# Reshaping a minibinder against a C2 domain-containing protein

Our starting design is a 63-residue minibinder with two helices. The first lies across the target's strands, and the second meets a neighboring loop. The target is a C2 domain-containing protein from Euteleostomi.

Here is the target: MLQGSPAAGRIQDQRTEDGDSSASTNSLGSGNADFPPGDPGIYQLDVTLRRGQNLAARDRGGTSDPYVKFKLGGKEVFRSKTIHKNLNPVWEEKACILIDNLREPLYIKVFDYDFGLQDDFIGSAFLDLTSLELNRQTDVTLSLKDPHYPDHDLGSIFLSVLLAPGDQREA

And here is the starting binder: MNFDEVDDSELLEYVEIMLDIYLYAIRQGKSPASVEIYFQLHMDYVREWERRMREKEAARAAQ

Predicted complex (target, then binder):
Amino acid sequence: MLQGSPAAGRIQDQRTEDGDSSASTNSLGSGNADFPPGDPGIYQLDVTLRRGQNLAARDRGGTSDPYVKFKLGGKEVFRSKTIHKNLNPVWEEKACILIDNLREPLYIKVFDYDFGLQDDFIGSAFLDLTSLELNRQTDVTLSLKDPHYPDHDLGSIFLSVLLAPGDQREA
Amino acid sequence: MNFDEVDDSELLEYVEIMLDIYLYAIRQGKSPASVEIYFQLHMDYVREWERRMREKEAARAAQ
């Protein structure tokens, strides 16, 4: 088709390596009346929260103490360590998240820890899990946004993700 | 989705992101069945937003 897909606003700049393709045809003959999943809802998402880059400063002195939460379906499923006084933090933390609805996006929120006070919001992003190829480790870069200031550059978060059917031994 | 821990600001982000995902799926030519599922999920978020707005209106009208 023409020009790569346009940035769809909040879909974020989910950059994956393979332009599109492969599709192993996937699902062509989807059933009617909703495909009854054969126990489909269970996938495993292995996420490495690698690092942030150029995160917005929220502390006086021009720094932040960033930490990251992941939320899925309205529920917090991961929280990183806080990295003090660093706008380019390196976390390299791993999370293994069970997914029972691939169509709900992963919500990533980044905060500045503010000792003893309410933490400041730095920015958020979403990752559309249905854009991932199963069983393929993919590096993803997400630009942070704040809906109240949509034009501000708030930095980026780097992830490495692997989405797989839930055949890992966690059950 | 469990809305109990989703505040109004977060809920609006979900409403917006699911609309974007839905529109992107259309532009990518995804099957009608997939597109419908994204739309229904978006509507789940919209219905919760409307429920919260009705609740706020009822509270304001109670005087």

Every structure and outcome we discuss comes from computation, with nothing measured at the bench.

On the first helix, the binder's E10 forms salt bridges with target K71 and K109, while its E13 and Y14 rest against target Y107 and F126. On the second, its Y38 and L41 lie against target R103.

We compare each variant with the template, the best design so far. Substitutions are always in the binder.

## S9H + I17N + E57K

The binder's S9 grazes target H148, I17 rests on target F126, and E57 has no stable partner. Where these substitutions are made, predicted affinity slips.

The binder shifts, with H9 meeting target F121 and N17 staying on F126. These contacts don't explain the decline.

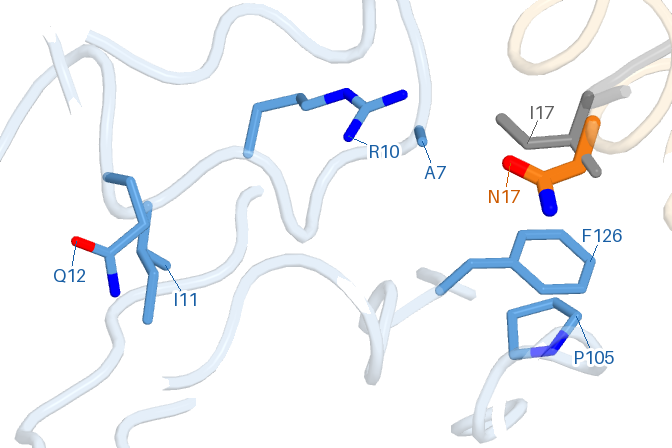
I17N near target P105 and F126, with the old side chain gray, the new one orange and target residues blue. Each close-up shows one of several predicted models, with close polar atoms joined by dashes; the text counts only contacts that most of the models share.

## N2D + K30R + I37L

The binder's N2 shares a backbone hydrogen bond with target G73, K30 brushes target T130, and I37 leans on target R103. We score the variant, and the computed verdict is beneficial. It becomes the template.

In a shifted pose, D2 forms a salt bridge with target K75, R30 hydrogen-bonds to the backbone of target F35 and T130, and L37 adds target G38. The binder's Y14 also reaches target G74. The new polar contacts plausibly help, though we cannot separate them.

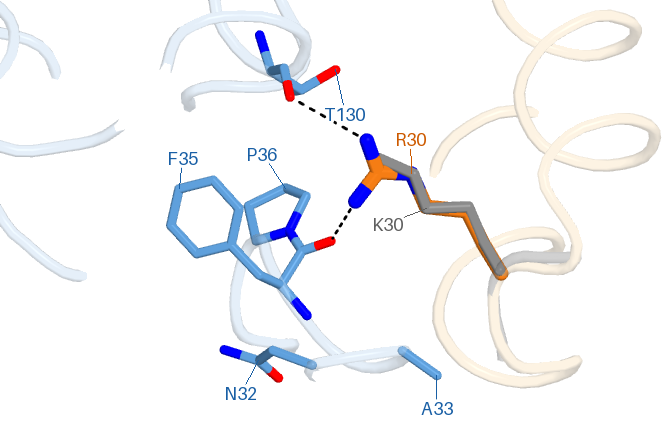
K30R near target F35 and T130, with the old binder overlaid on the new pose.

## E13A + Y14S + R30K + S34A

All four original residues make hydrogen bonds: E13 to target Y107 and S124, Y14 to target G74, R30 to target F35 and T130, and S34 to target R103. With these substitutions, the binder likely ranks far below the template.

No reliable pose emerges. Shortening E13 and Y14 probably strips the cover from target Y107 and F126.

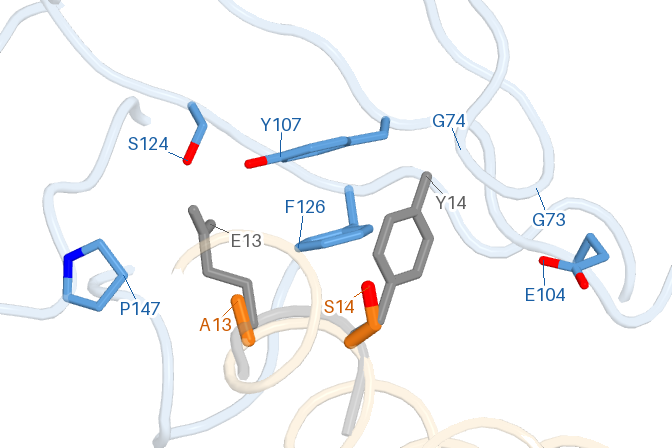
E13A + Y14S near target Y107, S124 and F126, overlaid on the template's pose.

## D2Y + S31W

The binder's D2 pairs with target K75, and S31 hydrogen-bonds to target A33 and D34. With both replaced, the modelled binder appears to underperform the template.

The pose moves. Y2 still touches K75 and gains a backbone bond to target G73, while W31 lies along target G31, N32 and D34. The added bulk may not repay the lost salt bridge and hydrogen bonds.

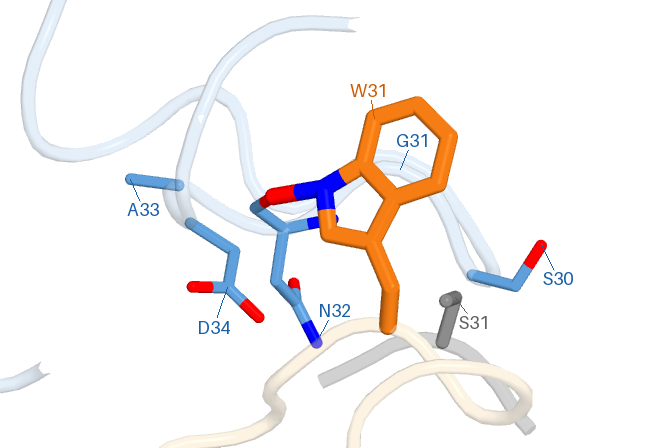
S31W near target G31, N32 and D34.

## E5D + Y14N + D20E + R30V

The binder's E5 bonds through its backbone to target K71, Y14 covers target Y107 and F126, D20 skims target R10, and R30 bonds to target F35 and T130. When these substitutions enter the template, predicted binding declines sharply.

The binder has no dependable placement. Losing the Y14 ring is again a suspect.

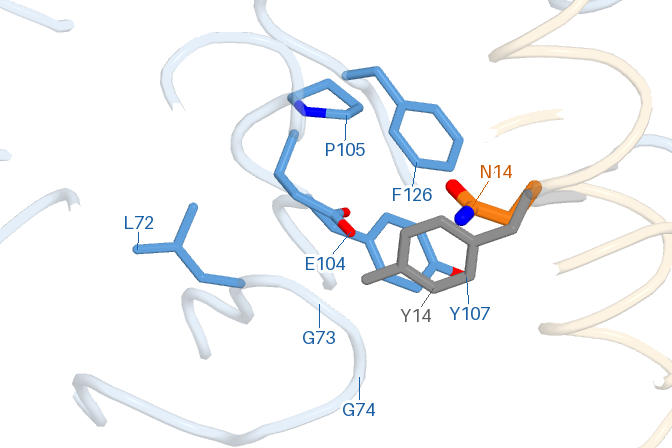
Y14N near target G74, Y107 and F126, overlaid on the template's pose.

## E5V + E10Q + S31G + Y38W

Here E5 meets target K71, E10 pairs with target K71 and K109, S31 bonds to target D34, and Y38 contacts target R103 and T130. Where all four change, computed affinity plunges.

No convincing pose remains. Glutamine lacks the charge that suits those lysines, and tryptophan lacks tyrosine's hydroxyl, so either could contribute.

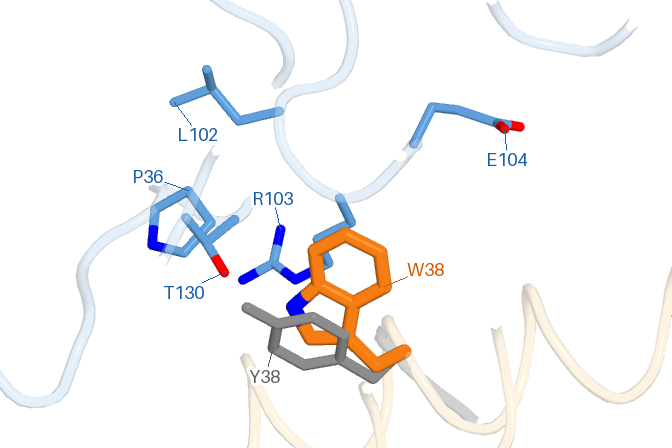
Y38W near target R103 and T130, overlaid on the template's pose.

## Y24T + R30L + Y38D

The binder's Y24 has no lasting contact in this template, while R30 and Y38 both hydrogen-bond to target T130. Once the variant is scored, the predicted verdict is detrimental.

The binder repositions. T24 grazes target A8, L30 meets target R10, and D38 forms salt bridges with target R10 and R103. Those charge pairs apparently fail to replace the aromatic packing and hydrogen bonds.

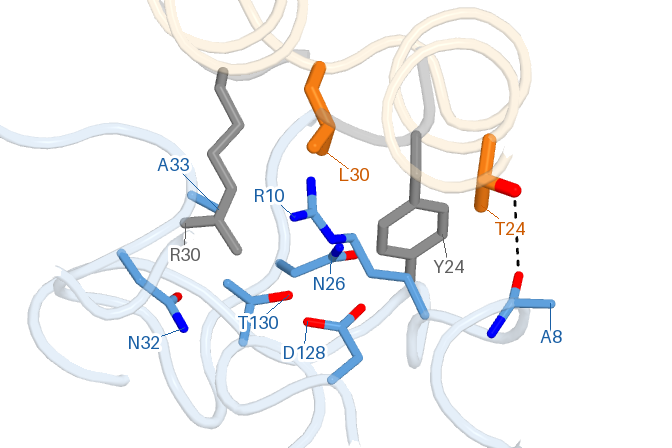
R30L + Y24T near target A8, R10 and T130.

## E5T + I21Q

The backbone of the binder's E5 bonds to target K71, and I21 sits against target P105 and D128. With this pair, the binder is expected to rank well below the template.

Its placement becomes uncertain. Polar glutamine may suit the proline surface poorly, although E5T could also be responsible.

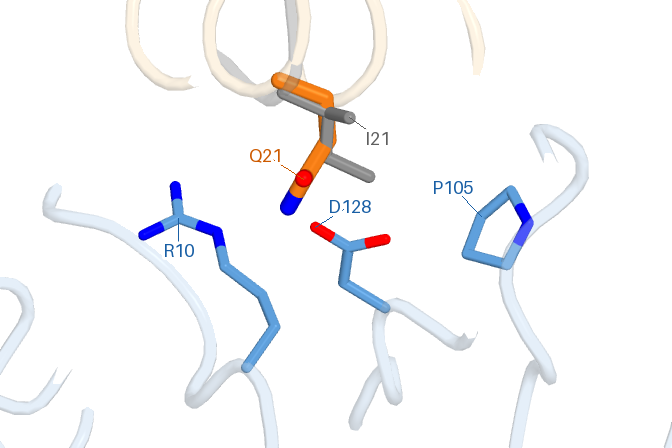
I21Q near target P105 and D128, overlaid on the template's pose.

## V6L + I17V + M18K + D20A

The binder's V6 touches target G74, I17 target F126 and M18 target P105, while D20 just reaches target R10. With these substitutions in place, the model appears to fall far short of the template.

We get no trustworthy pose. Putting a charge against the nonpolar proline is one possible cause.

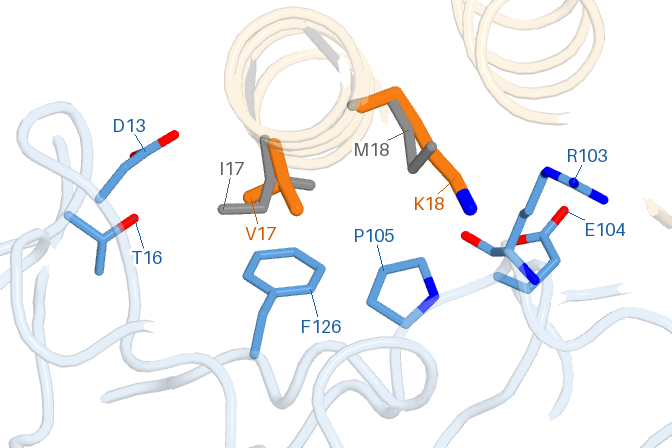
I17V + M18K near target P105 and F126, overlaid on the template's pose.

## D2R + Y14F + L37A

The binder's D2 pairs with target K75, Y14 bonds to target G74 while covering target Y107 and F126, and L37 touches target G38 and R103. When we introduce these substitutions, predicted binding declines.

In a shifted pose, R2 pairs with target E104, F14 keeps only Y107, and A37 touches target P37 and R103. Losing the K75 pairing and the F126 packing may both matter.

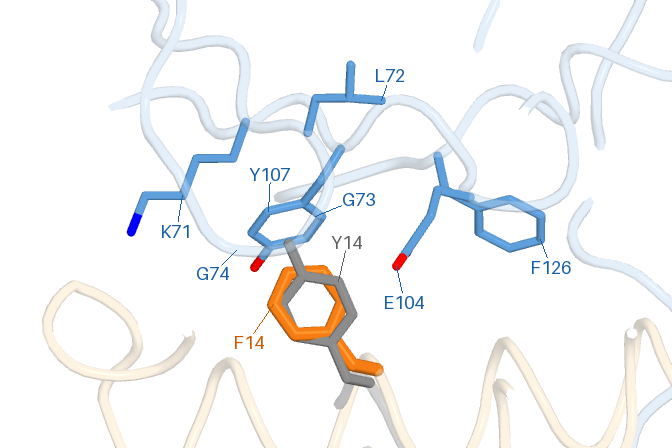
Y14F near target G74, Y107 and F126.

## M1N + L37F

The binder's M1 lightly touches target G73 and E104, and L37 fits against target G38 and R103. Where both are replaced, predicted affinity drops steeply.

The pose is unreliable. Phenylalanine may be too bulky here, but we cannot exclude M1N.

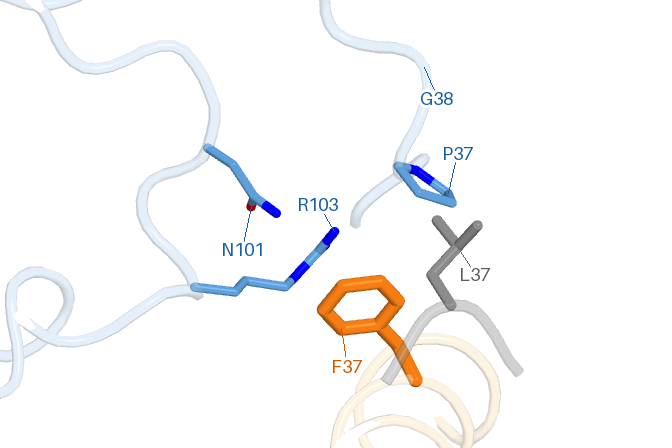
L37F near target P37, G38 and R103.

## E10Y + L41M

The binder's E10 pairs with target K71 and K109, and L41 rests on target R103 and E104. Scoring this variant gives a strongly detrimental prediction.

No credible pose is found. Both variants that neutralize E10 fare this way, suggesting that the lysines need an acidic partner, though neither isolates it.

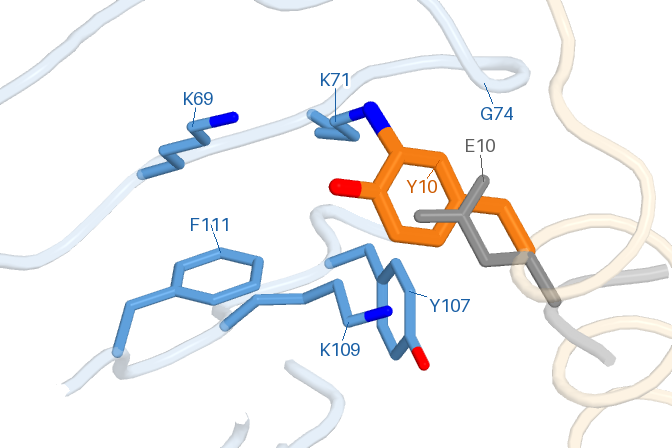
E10Y near target K71, Y107 and K109, overlaid on the template's pose.

## I17N + Y24N + R30K + L37G

The binder's I17 touches target F126, Y24 is free, R30 bonds to target F35 and T130, and L37 meets target G38 and R103. With these four, the binder likely ranks above the template, and we carry them forward.

N17 stays on F126, N24 remains free, K30 brushes target D34, and G37 scarcely reaches R103. As the pose shifts, the binder's M1 and D2 gain contacts with target G74 and G73, respectively, while its Y14 leaves G74 and its I21 leaves target P105.

The contacts don't readily explain the gain. I17N and R30K also appear in losing variants, so context seems to matter.

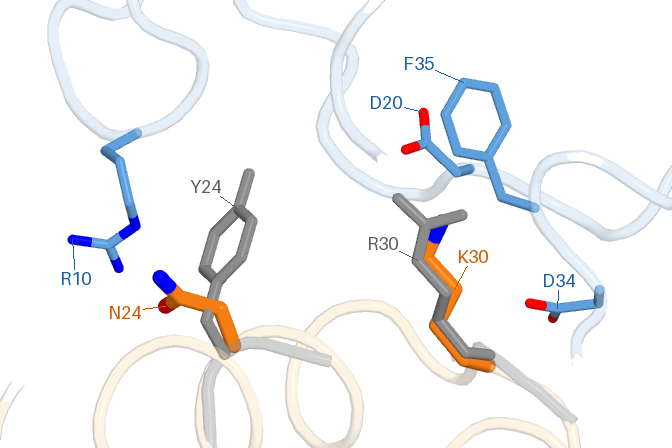
R30K + Y24N near target R10, D34 and F35, with the old binder overlaid on the new pose.

## S34N + H42W

The binder's S34 now hydrogen-bonds to target D34, and H42 has no regular partner. With both substitutions in place, the modelled binder appears to outbind the template, and replaces it.

N34 keeps that bond, adds bonds to target R103 and the backbone of target P36, and nestles against that proline. W42 stays free. An amide can both donate and accept hydrogen bonds, making N34 the likelier contributor, though it is not tested alone.

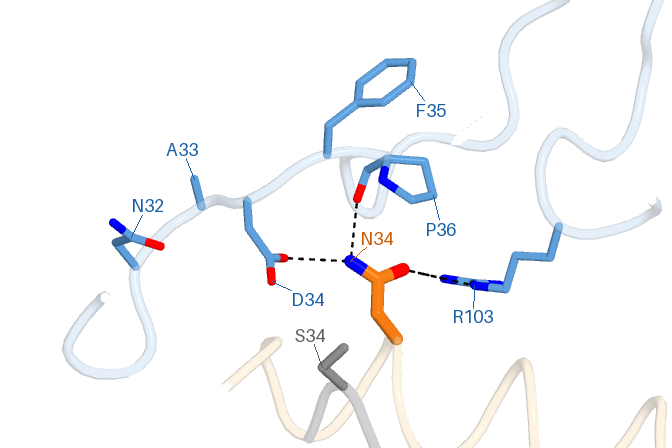
S34N near target D34, P36 and R103.

## Y14L + N34R + Y38M

The binder's Y14 covers target Y107 and F126, N34 links target D34, P36 and R103, and Y38 meets target R103 and T130. When these substitutions are introduced, computed binding deteriorates greatly.

There is no secure pose. Two aromatic rings are gone, and arginine may repel target R103.

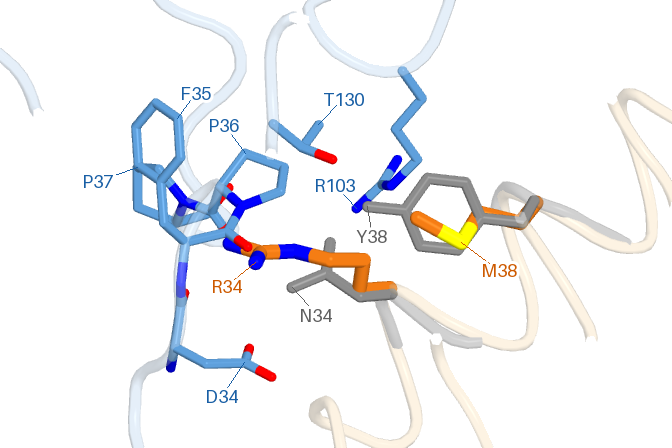
N34R + Y38M near target D34, R103 and T130, overlaid on the template's pose.

## N17L + A33Q + Y38W + L41F

The binder's N17 touches target F126. Its A33, Y38 and L41 all meet target R103, A33 only faintly, and Y38 also bonds to target T130. Where these change, expected affinity falls a long way.

The pose shifts, L17 adds target P105, and Q33 loses contact. W38 and F41 keep their neighbors, but the T130 hydrogen bond disappears, as does the bond from the binder's N34 to R103. Larger rings may disturb this polar network.

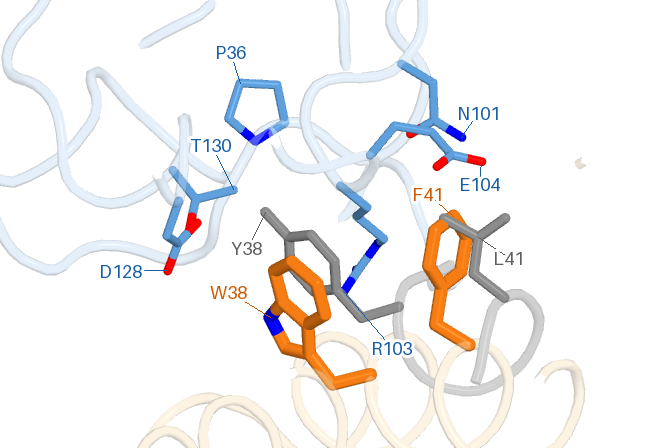
Y38W + L41F near target R103, E104 and T130.

## N17L + D20Y

The binder's N17 lies on target F126, and D20 has no consistent contact. We score this pair, and the predicted verdict is heavily detrimental.

L17 spreads over target P6, P105 and F126, and Y20 grazes target S5 and P6. The binder gains hydrogen bonds to target G74 and E104 but loses contacts with target G73, K109 and D128. Leucine may seat the helix less favorably, though both N17L variants carry other changes.

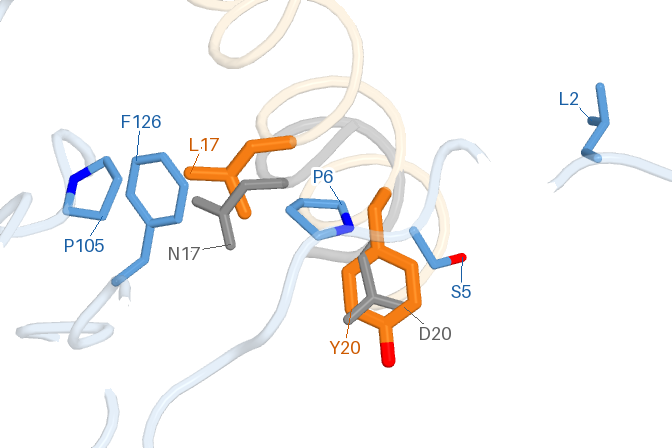
N17L + D20Y near target P6, P105 and F126.

## D20E + R27V + Q28M + K30D

The binder's D20 and R27 are free, Q28 skims target T25, and K30 rests on target D34. With this set, the binder likely ranks far beneath the template.

It docks differently, with E20 bonding to target Y107, V27 on target P150, M28 on target F126 and K145, and D30 brushing F126. Repulsion between the binder's D30 and target D34 might disfavor the earlier arrangement.

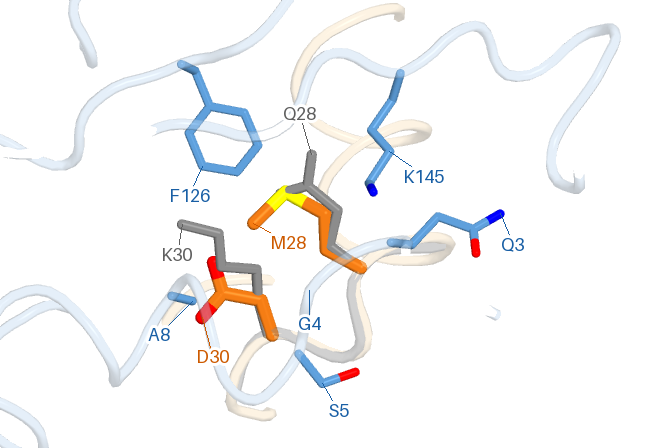
Q28M + K30D near target F126 and K145, with the old binder overlaid on the new pose.

## D20N + R27L + G29L + G37T

The binder's D20, R27 and G29 have no persistent partners, and G37 hardly touches target R103. With these substitutions in place, the binder is predicted to underperform the template.

T37 settles against R103, and the other three stay free. The binder's A33 gains target P37, but its D2 loses the salt bridge to target K75, and its S31 loses a hydrogen bond to target D34. Replacing the flexible loop glycine may have these indirect costs.

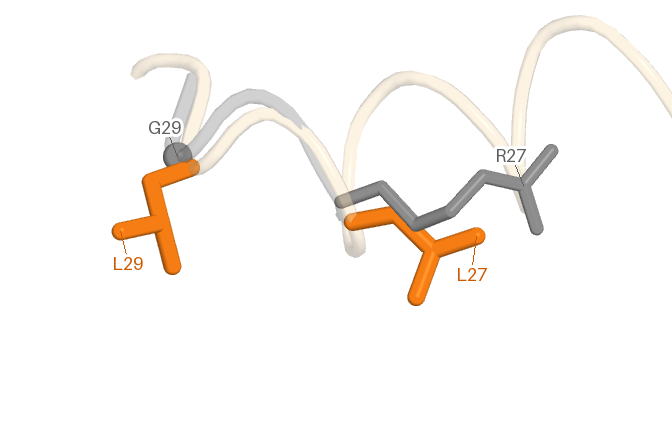
G29L + R27L, with no target residue close enough to be drawn.

## The resulting design

The best design is the template established by S34N + H42W: MDFDEVDDSELLEYVENMLDIYLNAIRQGKSPANVEGYFQLWMDYVREWERRMREKEAARAAQ

It differs from the start by N2D + I17N + Y24N + S34N + I37G + H42W, with position 30 back at lysine. It is predicted to bind far better than the start, with a confidently modelled interface.

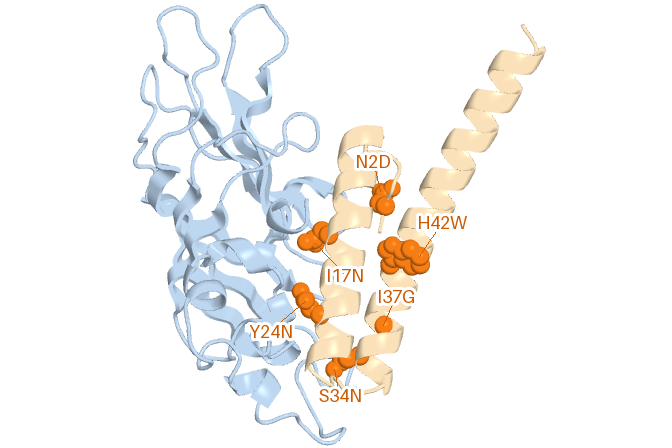
The whole final complex, with the target pale blue, the binder pale orange and side chains that differ from the start as orange spheres.

## What this target asks of a binder

Since every variant combines substitutions, these preferences are inferences. The predictions favor acidic side chains at binder positions 2, facing target K75, and 10, facing target K71 and K109. They favor glutamate at 13 and tyrosine at 14 over target Y107 and F126, with asparagine rather than leucine at 17 in the final setting.

Further along the binder, they favor serine at 31 and asparagine at 34 for hydrogen bonds to target D34. Around target R103, they favor leucine at 41 and tyrosine at 38, which also bonds to target T130.

They disfavor neutralizing the binder's acids at 2 and 10, replacing its tyrosines at 14 and 38, putting an acid at 30, or crowding target R103 with larger rings. Extra hydrophobic contact does not reliably improve predicted binding when it comes at the expense of these polar links.